The target is a bacterial DUF2958 domain-containing protein: MITLPCHHDDDLLPPALERQIPSLGATDGQGGDAVAWARLFAPGTGWSWYVTEYDGQDTCFGLVVGFEAELGYFSLKELRETGLVKRDRSFRPRPLRELPDCPERLKGVR

The starting design is an 87-residue minibinder: DEELEAQLEEAIEEAEEVIEMMEEALESGDPEAREEAEEAASEFFGALREYWREARGDPRLRRRVERLALEFRFEIEEIREEGEERQ

Co-folded model of the target and the binder:
């Protein structure tokens, strides 16, 4: 089978990784213990998106580091449309509290 | 909020003005002009943050402000890199 190089726009979340990410709501109450499965980022801007939950289609939940660092929802389609966001290929799954970008209010929650 | 949405057009225009100011400052080679452009960029980004905070009740508007801020930061960084290449 000839696979198109960009057959799916999952450079941000490869299929194997998508299957490991829990559904929306699954990390409720975990705070800093919630596992970030991926880091997405826009080079040169200081902005990052850490994925802790995913609905299998488009909507993610996780730590959004932009104007401020806070938990929130974000759209893979919207990130792809910017043309500026990449997946951090060196990132290994780890709890939010271990991230340098994690705000202090999440680090104290156990 | 209708007034918050109307501010987006003004923010887009201001972003373009600040980007142009940065480009002109780096082309001139004048250190004082560069310092002024850098300050304007910093102040504008702070204004975008306040706008984003005010848009807390409008998730769609928030995402539009975030996209503008992201694109602005990217353009400014590209201009800075071009200035370094001229040296």
């Amino acid at each position: 089978m000839i696979t198109l190089p960009c057959h799916h726009d999952d450079d941000l979340l490869p299929p194997a990784l998508e299957r490991q990410i829990p559904s929306l709501g699954a990390t409720d109450g975990q705070g800093g213990d919630a596992v970030a499965w991926a880091r997405l980022f826009a080079p040169g801007t200081g902005w990052s998106w850490y994925v802790t939950e995913y609905d299998g289609q488009d909507t993610c939940f996780g730590l959004v580091v932009g104007f401020e660092a806070e938990l929130g929802y974000f759209s893979l389609k919207e990130l792809r449309e910017t043309g500026l966001v990449k997946r951090d290929r060196s990132f290994r799954p780890r709890p939010l509290r271990e991230l340098p970008d994690c705000p202090e209010r999440l680090k104290g929650v156990r | 909020d209708e007034e918050l949405e109307a501010q987006l057009e003004e923010a887009i225009e201001e972003a373009e003005e600040v980007i142009e100011m940065m480009e002109e400052a780096l082309e001139s080679g004048d250190p004082e002009a560069r310092e002024e452009a850098e300050e304007a960029a910093s102040e504008f980004f702070g204004a975008l943050r306040e706008y984003w905070r005010e848009a807390r009740g409008d998730p769609r508007l928030r995402r539009r402000v975030e996209r503008l801020a992201l694109e602005f930061r990217f353009e400014i960084e590209e201009i800075r890199e071009e200035g370094e290449e001229r040296q």

The binder meets the site with two helices. Helix 2 lies against the target's Phe67, Glu68 and Glu70. Helix 3 covers a largely hydrophobic patch of target residues (Thr45, Trp47, Trp49, Thr82 and Leu84) and forms salt bridges with nearby glutamates. All structures and outcomes here are predictions from a structural model, plausible but not verified by measurement.

## Trial 1: L48E

Binder Leu48, in helix 2, rests on target Phe67. L48E is evaluated for its effect on binding, and the prediction is strongly unfavorable. The variant has no reliable docked position, probably because a charged carboxylate is costly to bury against an aromatic ring. The starting design stays.

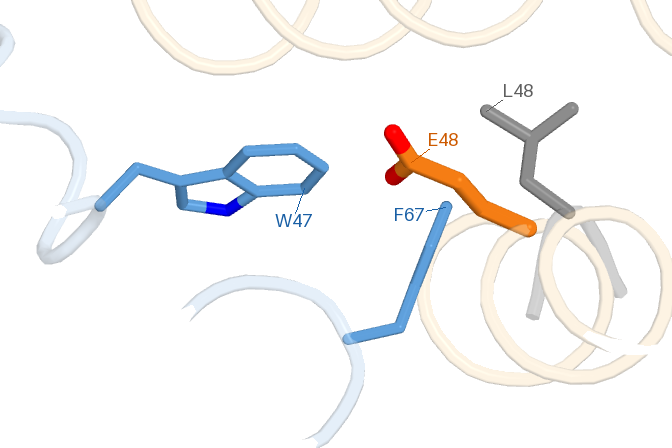
L48E laid onto the earlier pose near target Trp47 and Phe67, with the old side chain gray, the new one orange and target residues blue. These views use one predicted model apiece and draw its polar contacts as dashes; the text counts only contacts that most of the models share.

## Trial 2: F45P, R62Q, E66A, L70P

Binder Phe45 touches target Phe67, and binder Arg62 pairs with target Glu70. Binder Glu66 lies against target Trp47 and Phe67, while binder Leu70 covers the hydrophobic patch. The four replacements register as a large predicted regression from the best design so far, and are dropped. No dependable pose emerges. Prolines may disrupt both contact helices, though no single replacement can be blamed.

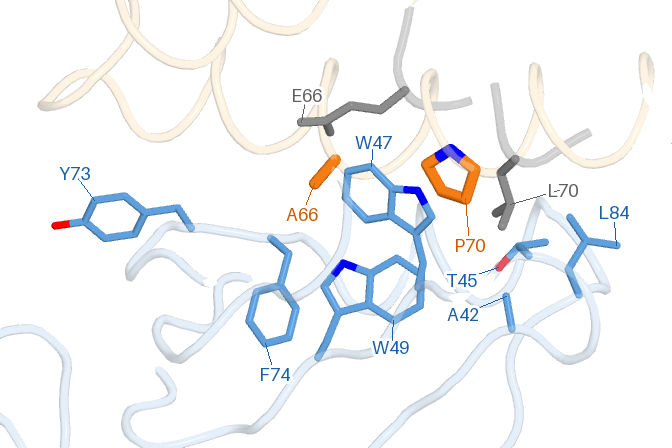
L70P and E66A, with target residues including Thr45, Trp47, Trp49 and Leu84.

## Trial 3: F74R

Binder Phe74, in helix 3, leans on target Leu84. Once F74R is made, the predicted interaction is about as strong as before. The arginine still reaches target Leu84, adds Thr45 and hydrogen-bonds to the backbone of Pro43. These gains may only offset the cost of partly burying a charge. The binder keeps Phe74.

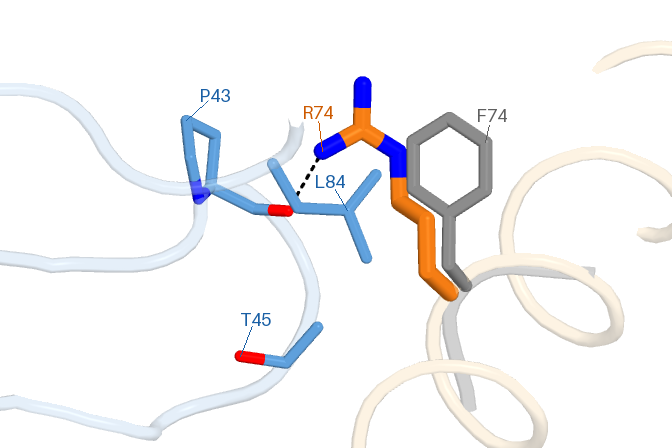
F74R beside target Pro43, Thr45 and Leu84.

## Trial 4: F45Q, R53Y, E66T, L70A

Binder Phe45, Glu66 and Leu70 all touch the target's aromatic residues, and binder Arg53 forms a salt bridge with target Glu68. The set is assessed for binding, and the computed verdict is strongly unfavorable. The model cannot place this variant with confidence. Losing hydrophobic surface and a charge pair together is a plausible cause, and the set is discarded.

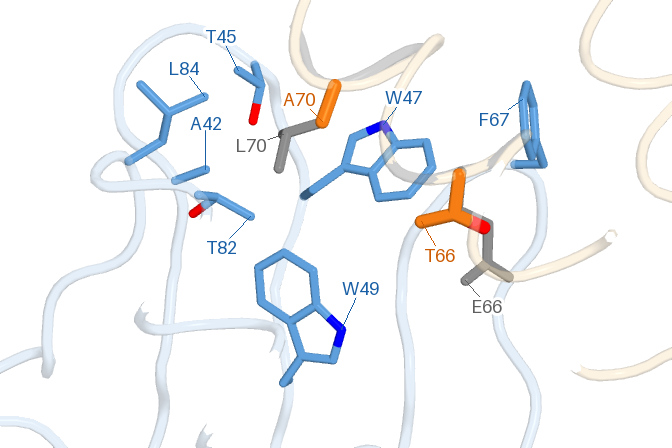
L70A and E66T laid onto the earlier pose, near target Trp47, Trp49, Phe67 and Leu84.

## Trial 5: W52K, R67N

Binder Trp52 spans target Phe67, Glu68 and Glu70, and binder Arg67 pairs with target Glu81. This pair of replacements marks a large predicted step back and is not kept. The binding arrangement becomes uncertain. Lysine probably cannot stand in for the broad tryptophan ring, although the second replacement may contribute.

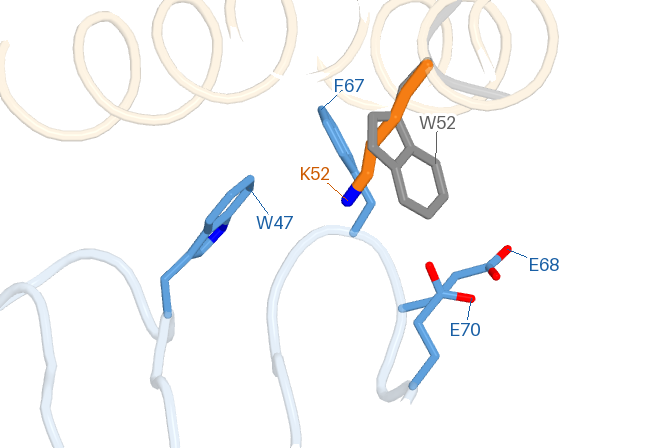
W52K laid onto the earlier pose, with target Trp47, Phe67, Glu68 and Glu70.

## Trial 6: R49Y, A69V, L70V, R73Q

Binder Arg49 touches target Phe67, and binder Ala69 touches target Trp47 and Phe67. Binder Leu70 sits on the hydrophobic patch, and binder Arg73 hydrogen-bonds to the backbone of target Thr45. With these replacements made, the modelled interaction is roughly preserved.

The tyrosine adds a hydrogen bond to target Glu68, and the glutamine keeps the backbone bond while adding one to target Trp47. Binder Val69 keeps the alanine's partners, but Val70 reaches only the two target tryptophans. Gains and losses may cancel, and nothing is carried forward.

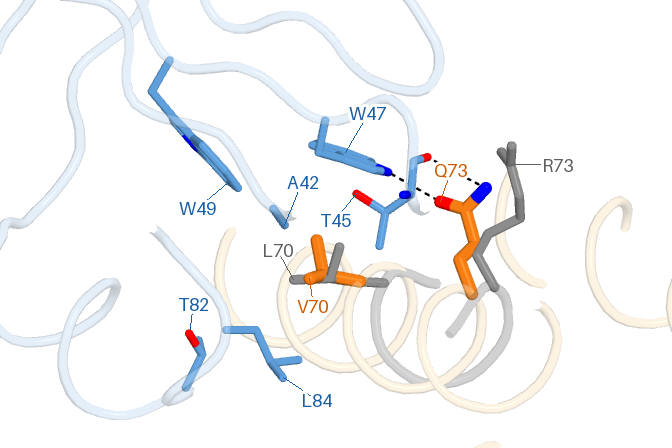
L70V and R73Q, with target residues including Thr45, Trp47, Trp49 and Leu84.

## Trial 7: R63K, R73A

Binder Arg63 forms a salt bridge with target Glu78, and binder Arg73 bonds to the backbone of target Thr45. The pair is evaluated for binding, and the predicted effect is neutral. Lysine keeps the salt bridge, while alanine touches target Thr45 without the hydrogen bond. Binder Arg67 also loses its bridge to target Glu81, suggesting that neither lost link is essential. The starting design remains.

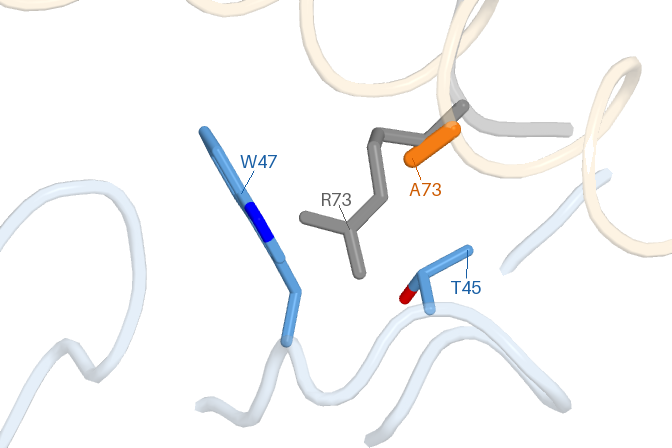
R73A beside target Thr45 and Trp47.

## Trial 8: E77H

Binder Glu77, in helix 3, only grazes target Gly44. E77H registers as a predicted improvement and becomes the best design so far. The histidine settles against target Gly44, and binder Phe74 gains contact with target Thr45, although binder Arg67 loses its bridge to target Glu81. A flat, mostly neutral ring probably suits the exposed backbone of a glycine loop better than a carboxylate does.

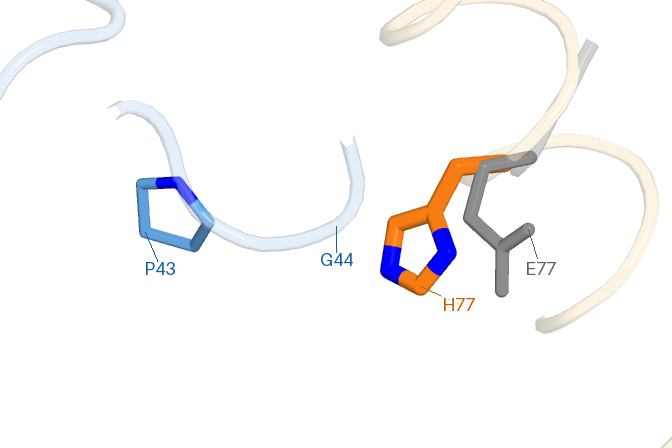
E77H beside target Pro43 and Gly44.

## Trial 9: L48A, R67I, A69L, F74Y

Binder Leu48 and Ala69 touch target Phe67, the alanine also meeting target Trp47. Binder Arg67 now rests on target Thr82, and binder Phe74 on target Thr45 and Leu84. Once all four are replaced, the predicted interaction is severely undermined, so none is kept. No convincing pose is found. Removing bulk on one side of target Phe67 while adding it on another may spoil the fit.

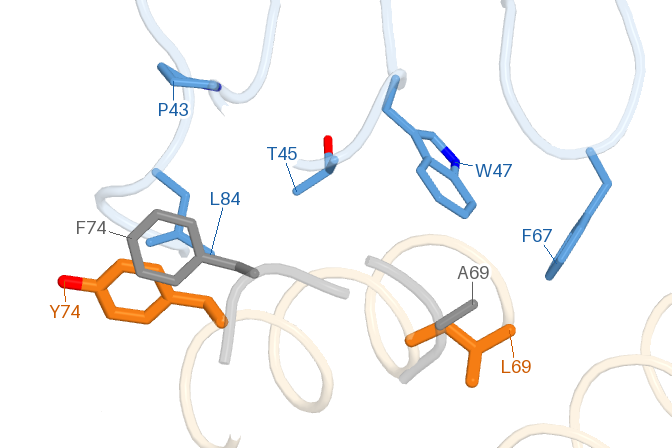
F74Y and A69L, with target Pro43, Thr45, Trp47, Phe67 and Leu84.

## Trial 10: R53A, E71V

Binder Arg53 pairs with target Glu68, while binder Glu71 just brushes target Leu84. The two replacements are assessed, and the binding prediction is unfavorable. Alanine makes no lasting contact, valine remains marginal, and binder Phe74 slips off target Thr45. The lost salt bridge is the likeliest cause, though it is not tested alone. Both are dropped.

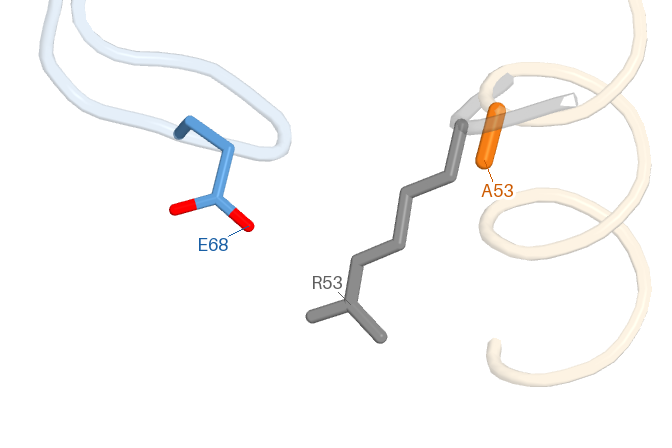
R53A beside target Glu68.

## Trial 11: R63K, G83A

In the best design so far, binder Arg63 hardly reaches target Glu78, and binder Gly83 has no stable target contact. The pair counts as a predicted improvement, and both join E77H. Lysine forms a salt bridge with target Glu78, although the binder loses the links from its Arg62 to target Glu70 and from its Ala69 to target Trp47. The new alanine stays off the interface but may steady helix 3. R63K was part of a neutral pair earlier, so the credit cannot be assigned to it alone.

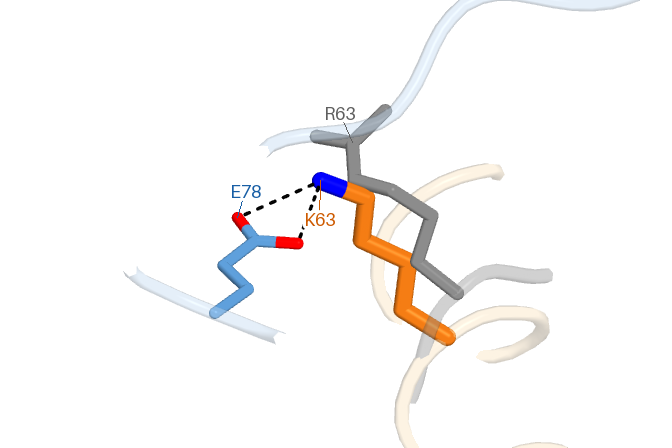
R63K beside target Glu78.

## Trial 12: R49K, E66D, A69F, F74M

Binder Arg49, Glu66 and Ala69 border target Phe67, with the glutamate also on target Trp47. Binder Phe74 touches target Thr45 and Leu84. After these replacements, the modelled interaction is greatly weakened, and the set is rejected. No trustworthy pose remains to inspect, but a phenylalanine in the space of an alanine may crowd the interface.

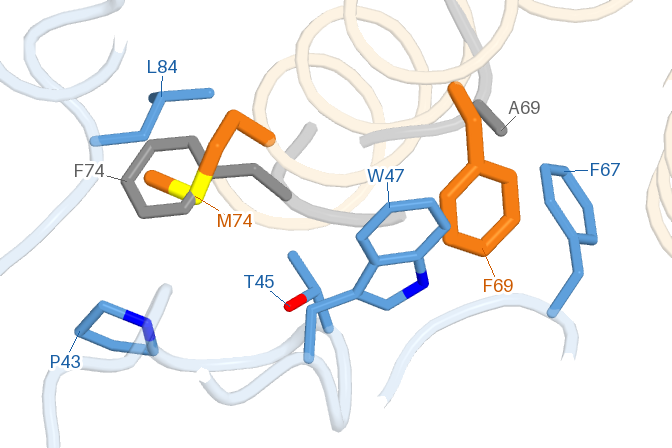
F74M and A69F, with target Pro43, Thr45, Trp47, Phe67 and Leu84.

## Trial 13: L48V, R49G, R53Y, L70R

Binder Leu48 and Arg49 flank target Phe67, binder Arg53 pairs with target Glu68, and binder Leu70 covers the hydrophobic patch. The set is evaluated, and the computed effect on binding is strongly unfavorable. The binder adopts a different pose, with valine on target Tyr73, tyrosine on target Ser75 and Glu78, and arginine skimming target Leu71. Thinner packing and a charge aimed at the patch probably disfavor the original arrangement. Nothing is kept.

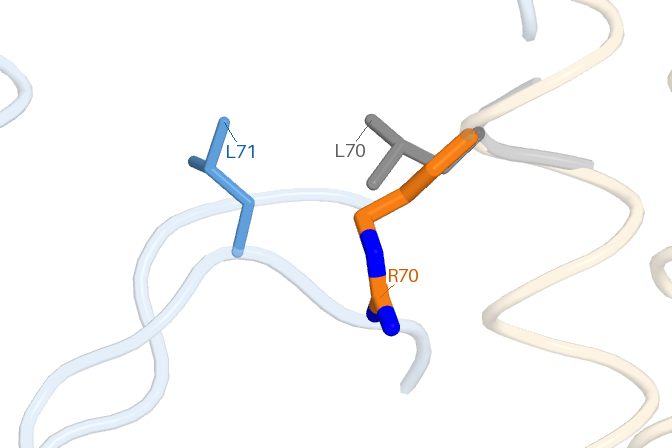
L70R near target Leu71, with the old binder laid onto the new pose.

## Trial 14: K63F

Binder Lys63 forms a salt bridge with target Glu78. K63F registers as a predicted regression from the best design so far. The ring touches the glutamate but cannot pair with its charge, and several other contacts shift. A positive side chain seems better suited here, and the lysine stays.

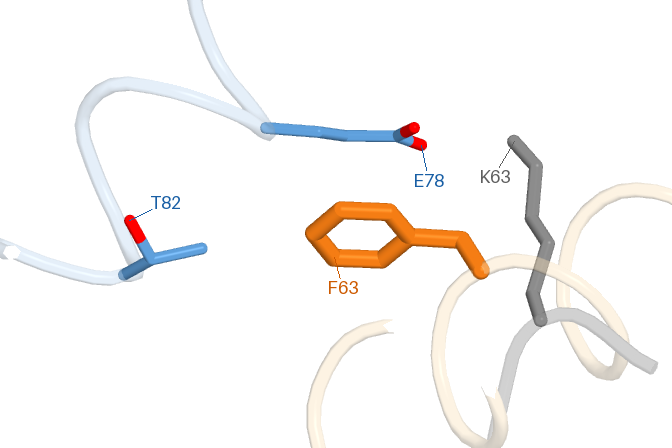
K63F beside target Glu78 and Thr82.

## Trial 15: E23R

Binder Glu23, in helix 1, has no persistent contact with the target. Once E23R is made, the predicted interaction is essentially unchanged. Contacts around target Trp47 shuffle, but the arginine also stays off the interface, which likely explains the outcome. It is not adopted.

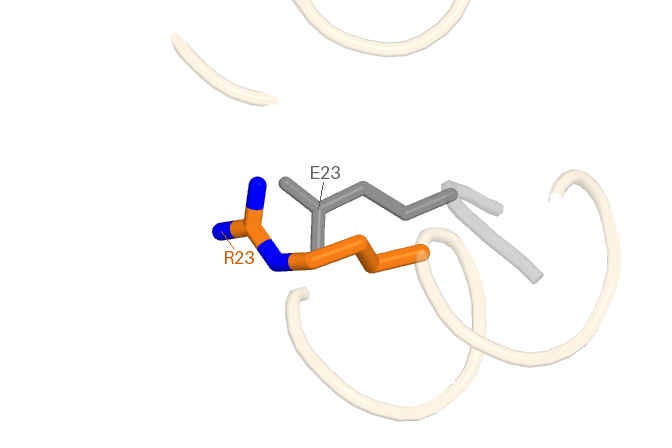
E23R, with no target residue close enough to be drawn.

## Trial 16: R34I, F45Y, R49K, A69G

Binder Arg34, in helix 2, lies outside the interface, while binder Phe45, Arg49 and Ala69 all touch target Phe67. The set is evaluated for binding, and the prediction is favorable, so all four are kept.

Tyrosine and lysine both stay on target Phe67, the first adding a hydrogen bond to target Trp47 and the second a contact with target Glu68. Glycine makes only glancing contact, and binder Arg62 regains its bridge to target Glu70. The new hydrogen bond is an appealing explanation, but no variant isolates it.

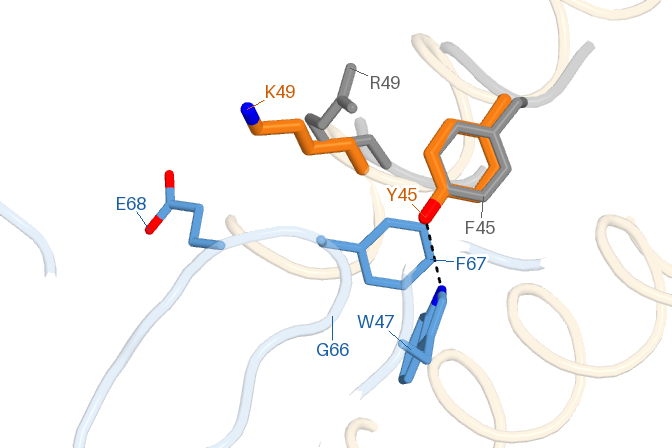
F45Y and R49K, with target Trp47, Gly66, Phe67 and Glu68.

## The resulting design

The best design overall carries R34I, F45Y, R49K, R63K, A69G, E77H and G83A. It is predicted to bind far better than the start, with a confidently modelled interface.

Its sequence is: DEELEAQLEEAIEEAEEVIEMMEEALESGDPEAIEEAEEAASEFYGALKEYWREARGDPRLRKRVERLGLEFRFEIHEIREEAEERQ

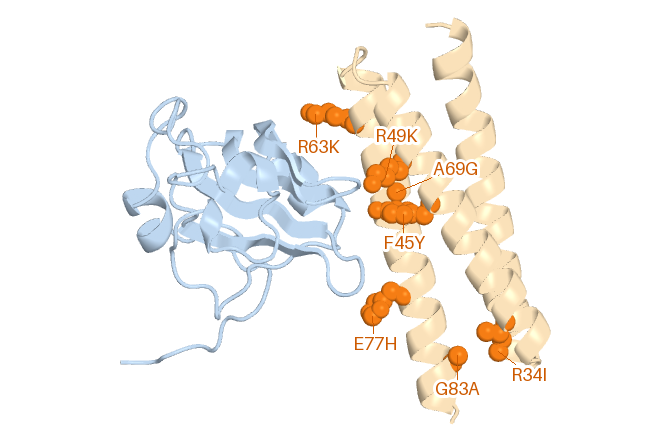
The whole final complex, with the target pale blue, the binder pale orange and side chains that differ from the start as orange spheres.

## What this target wants

The predictions favor a binder that surrounds target Phe67 with aromatic and aliphatic side chains, here binder Tyr45, Leu48, Trp52 and Val65, helped by the carbon chains of Lys49 and Glu66. Binder position 70 suits a hydrophobic residue over target Trp47 and Trp49, either leucine or, in one combination, valine. Binder position 69 accepts glycine, alanine or valine, whereas larger residues appear only in sets that fare much worse.

Around this core, the predictions favor positive charges at binder positions 53, 62 and 63, facing target Glu68, Glu70 and Glu78 respectively, and histidine over glutamate at binder position 77, against target Gly44. Binder positions 73 and 74 appear more tolerant.

The model argues against a negative charge at binder position 48 and against trading the charge at 63 for phenylalanine. Less directly, from combined replacements, it disfavors prolines in the contact helices, alanine or arginine at binder position 70, and the loss of binder Trp52 or Arg53.